The target is a bacterial CBS domain-containing protein.

Target sequence: MSMKDTVKMALRKEPPAIGLDDSVEAAIEMLVAGCSTALVVMRGRELVGIVTASDLLHSLNRGDKPGTVTVAEVMSPCELITAKGTKSPCVQLDEDESVADALRIMEEAGTNHMLVSGAGGAVKGIAMMIDLLGQAVA

Starting antibody Fv, numbered sequentially along each chain: VH: EVQLVESGGGLVQPGGSLRLSCAASGFTFSYYRMHWVRQAPGKGLEWVASIDPDDGDTYYADSVKGRFTISADTSKNTAYLQMNSLRAEDTAVYYCARSEGPSFLPILEYWGQGTLVTVSS VL: DIQMTQSPSSLSASVGDRVTITCRASQSIYGNLAWYQQKPGKAPKLLIYSASYLESGVPSRFSGSRSGTDFTLTISSLQPEDFATYYCQQTYSYPLTFGQGTKVEIK

Co-folded model of the target and the binder:
């Protein structure tokens, strides 16, 4: 597998970050300003989830008031699951994972966005399915 | 214990060059972004440059682009700032700092003691 | 580039006073703001991150708040060790930018 075929080559290293208590309106504005389809959601400097354009669309379609509904209420939470049945984990890719395997994992998980980890499990950014597809045909 | 120790400051003539070092210990160097922030005497803080040591990505303030180069040597746990074409307005204490949390968030939790650079005839 | 305008540039206060320092961003940065304390001859020290989260080991008399692009650092009851210069910094995007600082002096 060539080095150009890893997730690292399609990684968004500067994902926009929004807080749990920010509004859906602020999230929409941030996505539009950054031409992005997902934001990382933070509680302080703890990564707690991802909010996508799809999450925001669903919120609007169910009649939420975007100025008052928070990101926390609409996001996909990033929780750790242990063998003891605790929180759901963030689905994460290793930055050295192949593009082909990453796309398969995204399909199996039913998601178009995944956090990407580098050395020591540090979160380095987001892989978006569209960016991985672009890398696959490049 | 996280420690950042700057060195390499000194007196230099305008147009000269100087290389600053930031020796890091107490953490895995490649996991974190490193930053240089400077403070002219009696003035505020000014961000200078940042590097992700894992992949070598760099960021520069407009005031130093083309003159300064940030680099990192992960085998030595050390970040560097190569400063060329120095000007009087580059006179400052230069701090290195490490950001904490996800590697892309530039919250500067740990700072070194600083090293003084004086650019004067 | 995102400019951070900090006010006042200096203030005089007594031990026990409530002190407020403000910082305004030139565009929305959402909650992406940090506050630092710097004493003479020392490096800055992180006090508050993400507008309102207190760094570990920072006394609870420090607090941060946000209204739109306006951010406030409050010291509820000033102590002798709080006489210092305070800086805000936006953590939203590169280039990273700081406010010009607020010096808090003993009255």
């Amino acid at each position: 597998m060539s080095m150009k075929d890893t997730v690292k080559m399609a990684l968004r290293k500067e994902p926009p970050a929004i807080g749990l208590d920010d509004s859906v309106e602020a999230a929409i504005e941030m996505l539009v300003a950054g031409c992005s389809t997902a934001l990382v959601v933070m509680r302080g400097r703890e990564l707690v989830g991802i909010v996508t354009a799809s999450d925001l669309l669903h919120s609007l379609n169910r009649g939420d008031k975007p100025g008052t509904v928070t990101v926390a209420e609409v996001m996909s939470p990033c929780e750790l699951i242990t063998a003891k049945g605790t929180k759901s984990p963030c689905v994460q890719l290793d930055e050295d994972e192949s593009v082909a395997d990453a796309l398969r994992i995204m399909e199996e998980a039913g998601t178009n966005h995944m956090l990407v980890s580098g050395a020591g499990g540090a979160v380095k950014g987001i892989a978006m399915m569209i960016d991985l597809l672009g890398q696959a045909v490049a | 214990e996280v420690q950042l120790v700057e060195s390499g400051g000194g007196l230099v003539q305008p147009g000269g060059s100087l290389r600053l070092s930031c020796a890091a210990s107490g953490f895995t160097f490649s996991y974190y972004r490193m930053h240089w922030v400077r403070q002219a005497p009696g003035k505020g803080l000014e961000w200078v440059a940042s590097i992700d040591p894992d992949d070598g990505d760099t960021y520069y303030a407009d005031s130093v682009k083309g003159r300064f180069t940030i680099s990192a040597d992960t085998s030595k746990n050390t970040a560097y700032l190569q400063m060329n074409s120095l000007r009087a307005e580059d006179t400052a204490v230069y701090y290195c700092a490490r950001s904490e949390g996800p590697s892309f968030l530039p919250i500067l939790e740990y700072w070194g003691q600083g090293t003084l650079v004086t650019v004067s005839s | 580039d995102i400019q951070m305008t900090q006010s006042p540039s200096s203030l005089s206060a007594s031990v026990g006073d409530r002190v407020t320092i403000t910082c305004r961003a030139s565009q929305s940065i959402y909650g992406n703001l940090a506050w630092y304390q710097q004493k003479p001859g020392k490096a800055p020290k992180l006090l508050i991150y993400s507008a309102s989260y207190l760094e570990s080991g920072v006394p609870s008399r420090f607090s941060g708040s946000r209204s739109g692009t306006d951010f406030t650092l409050t010291i509820s009851s000033l102590q002798p060790e709080d006489f210092a210069t305070y800086y805000c910094q936006q953590t939203y995007s590169y280039p990273l930018t700081f406010g010009q600082g607020t010096k808090v002096e003993i009255k």

Every structure and effect described here comes from computational prediction, not measurement.

## Variant 1

With heavy-chain Y31I, R33N and S103Q and light-chain Y49F, predicted binding gets much worse. Heavy-chain N33, in CDR-H1, gives up a salt bridge to target E14, and Q103, in CDR-H3, loses a hydrogen bond to the target's V123 backbone. The other two positions still pack against the target, so the lost polar contacts are the likelier cause.

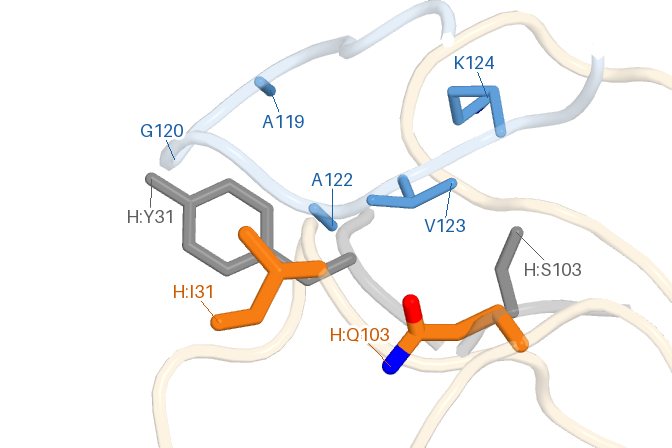
Heavy-chain Y31I and S103Q near target A119, G120, A122 and V123, with old side chains gray, new ones orange and target residues blue. In every panel, a dashed line is a polar contact in that particular model; the text counts only contacts that most of the models share.

## Variant 2

Heavy-chain G101P and P106R with light-chain Y53F and E55Q are predicted to stabilize binding. In CDR-H3, R106 forms a salt bridge with target E14 where proline had no lasting contact, and P101 rests against target A122. In CDR-L2, F53 preserves the packing on target R43 and G44, while Q55 trades a salt bridge to target R45 for a hydrogen bond. The added charge pair may help, though no swap is isolated. This variant becomes the parent.

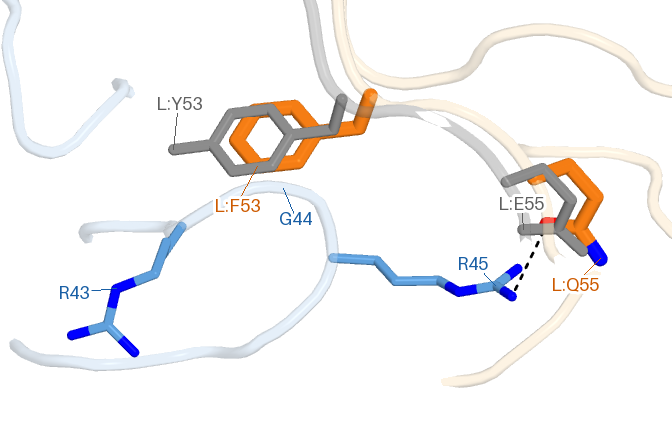
Light-chain Y53F and E55Q beside target R43, G44 and R45.

## Variant 3

The variant carrying heavy-chain S30T, L105V and E109S and light-chain Y49H shows poorer predicted binding. In CDR-H3, the shorter V105 only grazes target M42 and R45, and S109 reduces a salt bridge with R45 to a hydrogen bond. Both plausibly loosen the hold on this arginine. The parent stays.

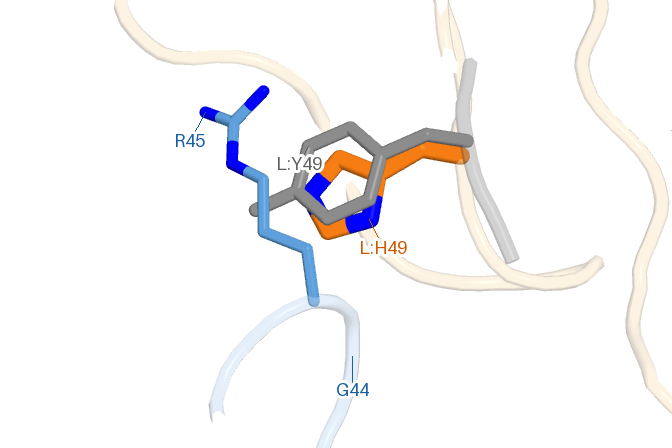
Light-chain Y49H beside target G44 and R45.

## Variant 4

The predicted effect of heavy-chain D52N with light-chain Y92W and Y94L, judged against the parent, is a large reduction in binding. The swaps neutralize a CDR-H2 partner of target K13 and enlarge the CDR-L3 ring lying on target M30. The variant cannot be placed reliably, so its contacts offer no explanation.

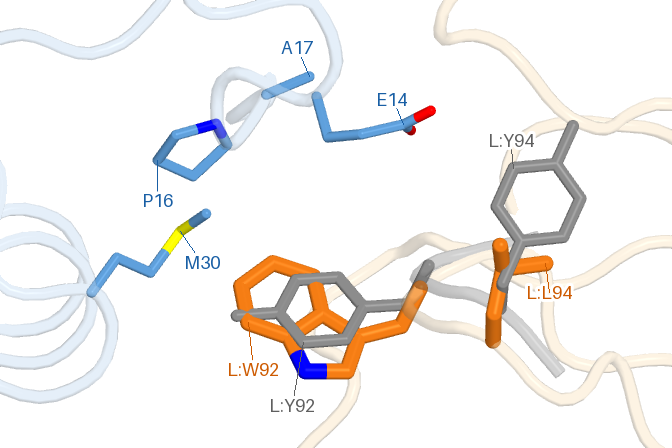
Light-chain Y92W and Y94L with target E14, P16, A17 and M30.

## Variant 5

When heavy-chain D54Q, D55Y, P102M and F104V are introduced, the modelled complex is much weaker. The two CDR-H2 aspartates had paired with target K8, K13 and K124, and their neutral replacements hydrogen-bond to target E95 instead. In CDR-H3, V104 retains target P15 and V40 but no longer reaches V123 or K124. Lost charge pairing and the missing ring could both contribute.

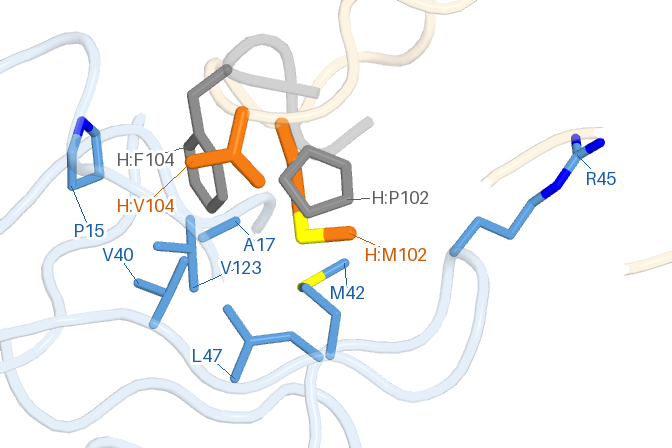
Heavy-chain F104V and P102M among target P15, V40, M42, L47 and V123.

## Variant 6

When it comes to heavy-chain S99A, predicted binding gets better. Neither side chain makes a stable target contact, so the effect is presumably indirect, perhaps through the shape of CDR-H3. Heavy-chain Y59 and F104 now pack against target E14, although Y59 loses its hydrogen bond there. The swap is carried forward.

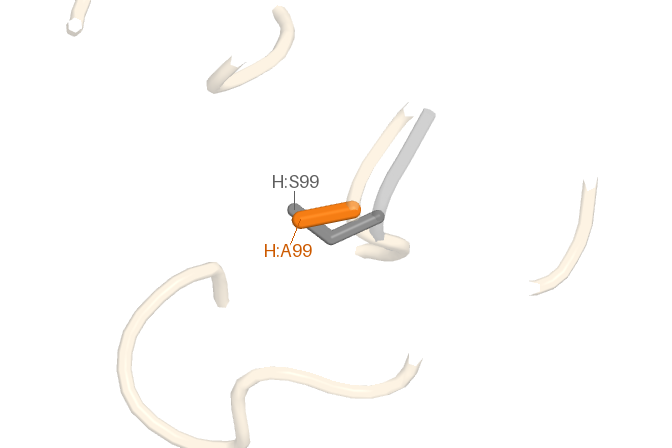
Heavy-chain S99A, with no target residue near enough to draw.

## Variant 7

Together, heavy-chain D55N, S103N and E109I and light-chain Y30K are predicted to be strongly destabilizing. Heavy-chain N55 and I109 forfeit salt bridges to target K13 and R45. Light-chain K30, in CDR-L1, gains one with E29 on a target helix, but this apparently cannot offset the losses.

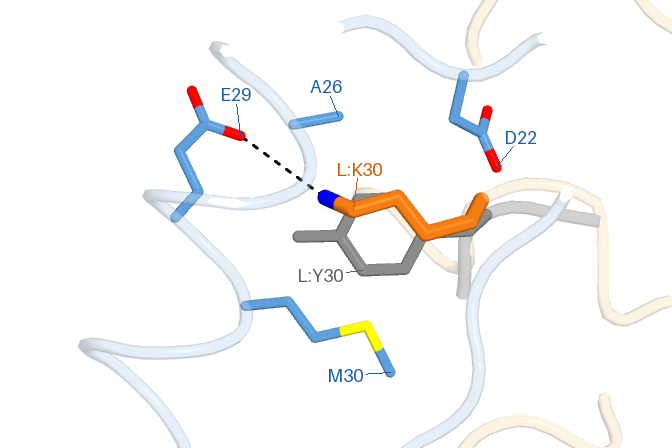
Light-chain Y30K near target A26, E29 and M30.

## Variant 8

The heavy-chain S103D variant shows essentially unchanged predicted binding. Serine only brushes target E14, and aspartate puts a like charge nearby at no evident cost, perhaps because heavy-chain R33 and R106 balance it. The parent keeps serine.

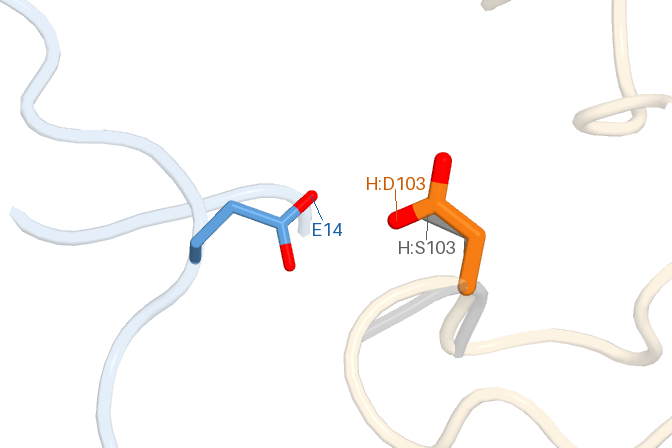
Heavy-chain S103D beside target E14.

## Variant 9

The effect of heavy-chain R106K with light-chain Y49W and Y92F is a steep fall in predicted binding. Each retains its contacts, with target E14, G44 and R45, and M30 respectively, so these do not explain the result. Elsewhere, heavy-chain D52 and D54 lose salt bridges to target K13 and K8, suggesting a shifted fit.

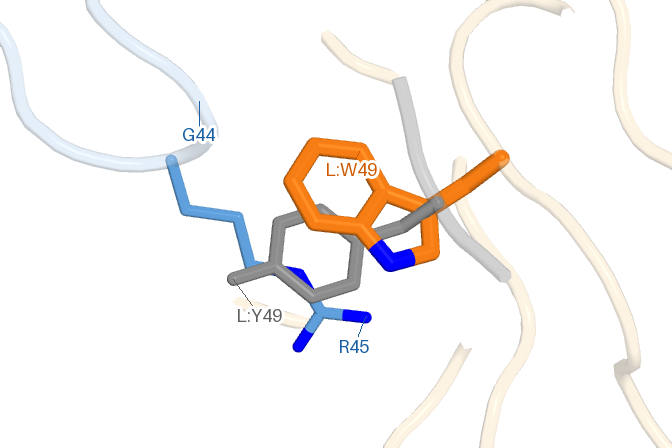
Light-chain Y49W against target G44 and R45.

## Variant 10

Introducing heavy-chain D55K and P101S with light-chain F53L makes the modelled complex far weaker. No dependable binding arrangement emerges. Lysine replaces an aspartate that paired with target K13, so repulsion is a reasonable suspect, but the light chain also loses the ring covering target R43 and G44.

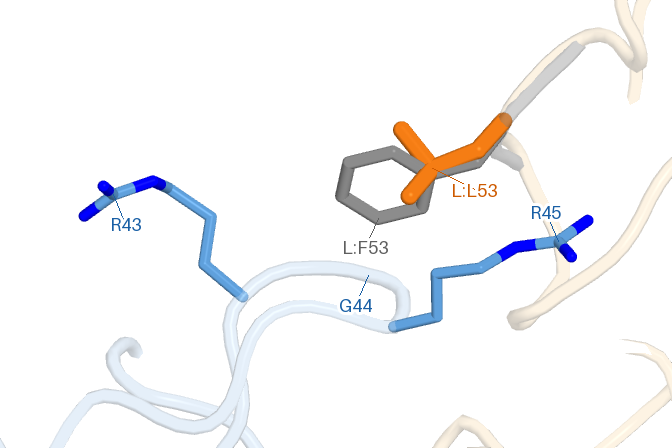
Light-chain F53L, laid onto the parent's pose, near target R43, G44 and R45.

## Variant 11

For heavy-chain S103Y with light-chain Y49W and Y92T, predicted binding gets much worse. The swaps add bulk beside target E14 and at G44 and R45, and remove the ring on target M30. With the variant's placement uncertain, the cause remains open.

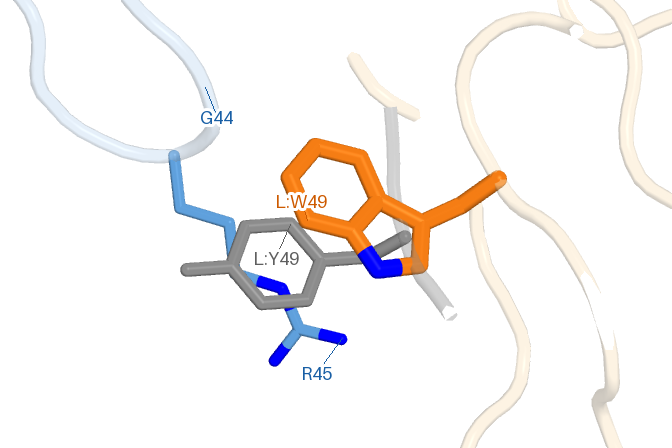
Light-chain Y49W with target G44 and R45.

## Variant 12

Heavy-chain P101R and F104E with light-chain Y92F are predicted to destabilize binding severely. Heavy-chain F104 had covered target E14, P15, A17, V40, M42 and V123, a largely nonpolar patch. Glutamate abandons it to pair with target R45, while heavy-chain R101 brings a like charge beside that arginine. Vacating the patch probably costs more than the new salt bridge returns.

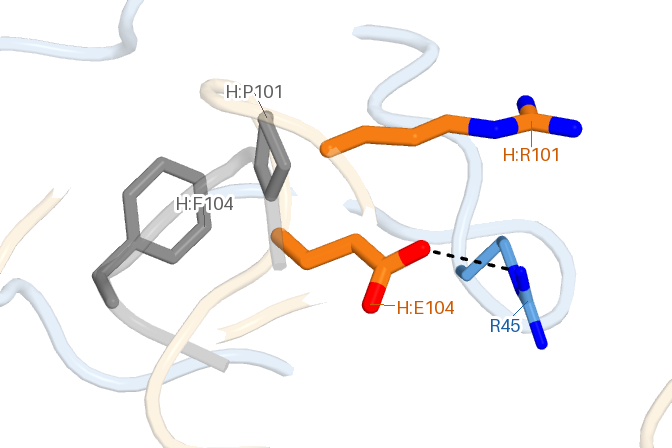
Heavy-chain F104E and P101R near target R45, with the parent laid onto the new pose.

## Variant 13

The heavy-chain L105W variant shows far poorer predicted binding. Leucine packs against target M42 and R45, whereas tryptophan keeps only M42, and heavy-chain P102 loses its own contact with that methionine. This lone swap suggests that the site cannot accommodate a large ring without disturbing CDR-H3.

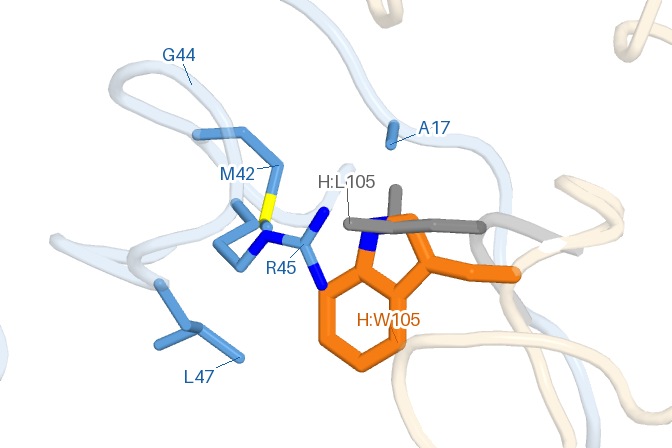
Heavy-chain L105W near target M42, G44, R45 and L47.

## Variant 14

Relative to the parent, heavy-chain L105G with light-chain N32G and Y92G brings a large drop in predicted binding. The model finds no convincing placement. The glycines strip away packing on target M42, R45 and M30, and may also make three loops more flexible.

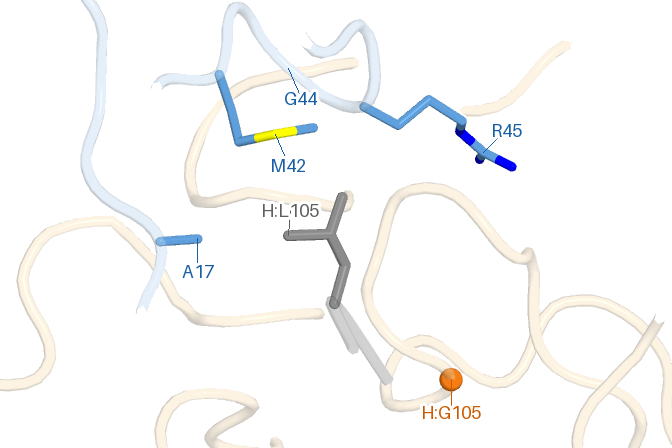
Heavy-chain L105G, laid onto the parent's pose, near target M42, G44 and R45.

## Variant 15

When heavy-chain S103D and F104Y and light-chain N32H are introduced, the modelled complex is tighter. Heavy-chain Y104 covers the same patch as phenylalanine. In CDR-L1, H32 packs against target A17 and hydrogen-bonds to its backbone, where asparagine made only glancing contact. Light-chain Y30 also gains a hydrogen bond to the target's M30 backbone. Since S103D alone is neutral, the gain probably involves one or both of the other swaps. All three pass into the new parent.

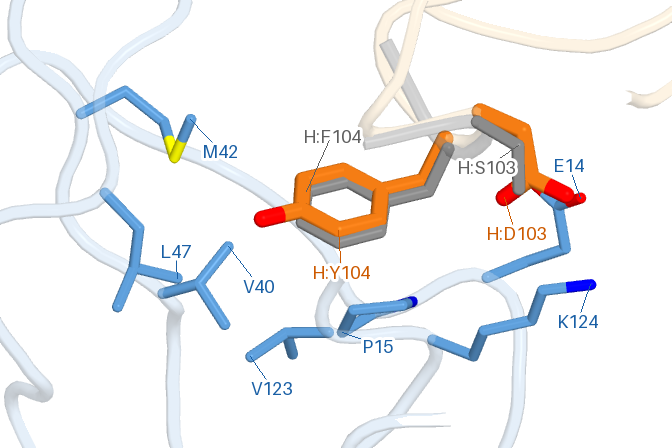
Heavy-chain F104Y and S103D among target E14, P15, V40, M42 and V123.

## Variant 16

With heavy-chain D52N and light-chain Y30W and F53N, predicted binding gets worse. Heavy-chain N52 loses salt bridges to target K13 and K124, and light-chain N53 surrenders most of the packing on target R43 and G44. Light-chain W30 spreads over target A26, E29 and M30, seemingly without compensating.

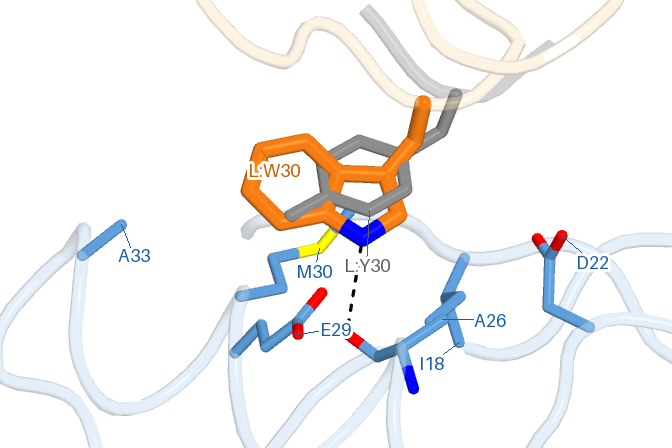
Light-chain Y30W against target A26, E29 and M30.

## Variant 17

Heavy-chain Y31W is predicted to be roughly neutral for binding. Both rings lie on the target loop at A119 and G120, and the larger one finds no additional partner. The parent keeps tyrosine.

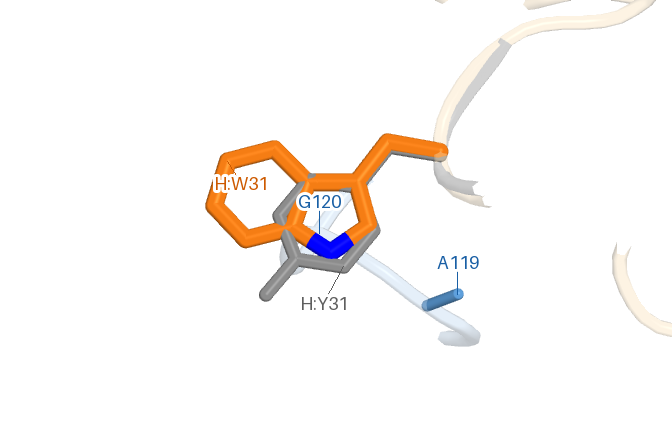
Heavy-chain Y31W beside target A119 and G120.

## What the predictions favor

The best design is variant 15, predicted to bind far better than the start and with a confidently modelled interface. It carries heavy-chain S99A, G101P, S103D, F104Y and P106R and light-chain N32H, Y53F and E55Q.

Final sequence: VH: EVQLVESGGGLVQPGGSLRLSCAASGFTFSYYRMHWVRQAPGKGLEWVASIDPDDGDTYYADSVKGRFTISADTSKNTAYLQMNSLRAEDTAVYYCARAEPPDYLRILEYWGQGTLVTVSS VL: DIQMTQSPSSLSASVGDRVTITCRASQSIYGHLAWYQQKPGKAPKLLIYSASFLQSGVPSRFSGSRSGTDFTLTISSLQPEDFATYYCQQTYSYPLTFGQGTKVEIK

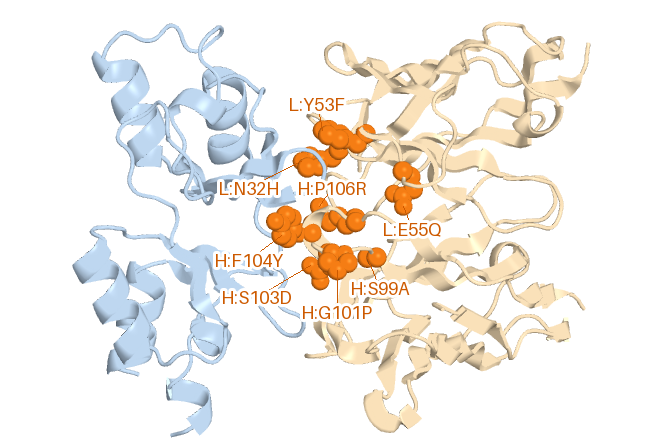
The final complex, with the target pale blue, the binder pale orange and side chains that differ from the start as orange spheres.

The predictions favor a nonpolar center surrounded by matched charges. Heavy-chain 104 suits phenylalanine or tyrosine over target P15, A17, V40, M42 and V123, and heavy-chain 105 suits leucine against M42 and R45. Heavy-chain aspartates at 52, 54, 55 and 57 meet the target's lysines, arginines at 33 and 106 meet E14, and glutamate at 109 meets R45. Alanine is preferred to serine at heavy-chain 99, away from the target.

On the light chain, the favored design places rings at 49 and 53 over the target's R43 to R45 stretch, tyrosine at 30 on the M30 helix and histidine at 32 against A17. Most of these preferences are inferred from combined swaps, and the clearest single warning is against tryptophan at heavy-chain 105. The predictions also discourage shrinking that leucine, replacing the ring at heavy-chain 104 with a small or charged side chain, and neutralizing or reversing the CDR-H2 aspartates.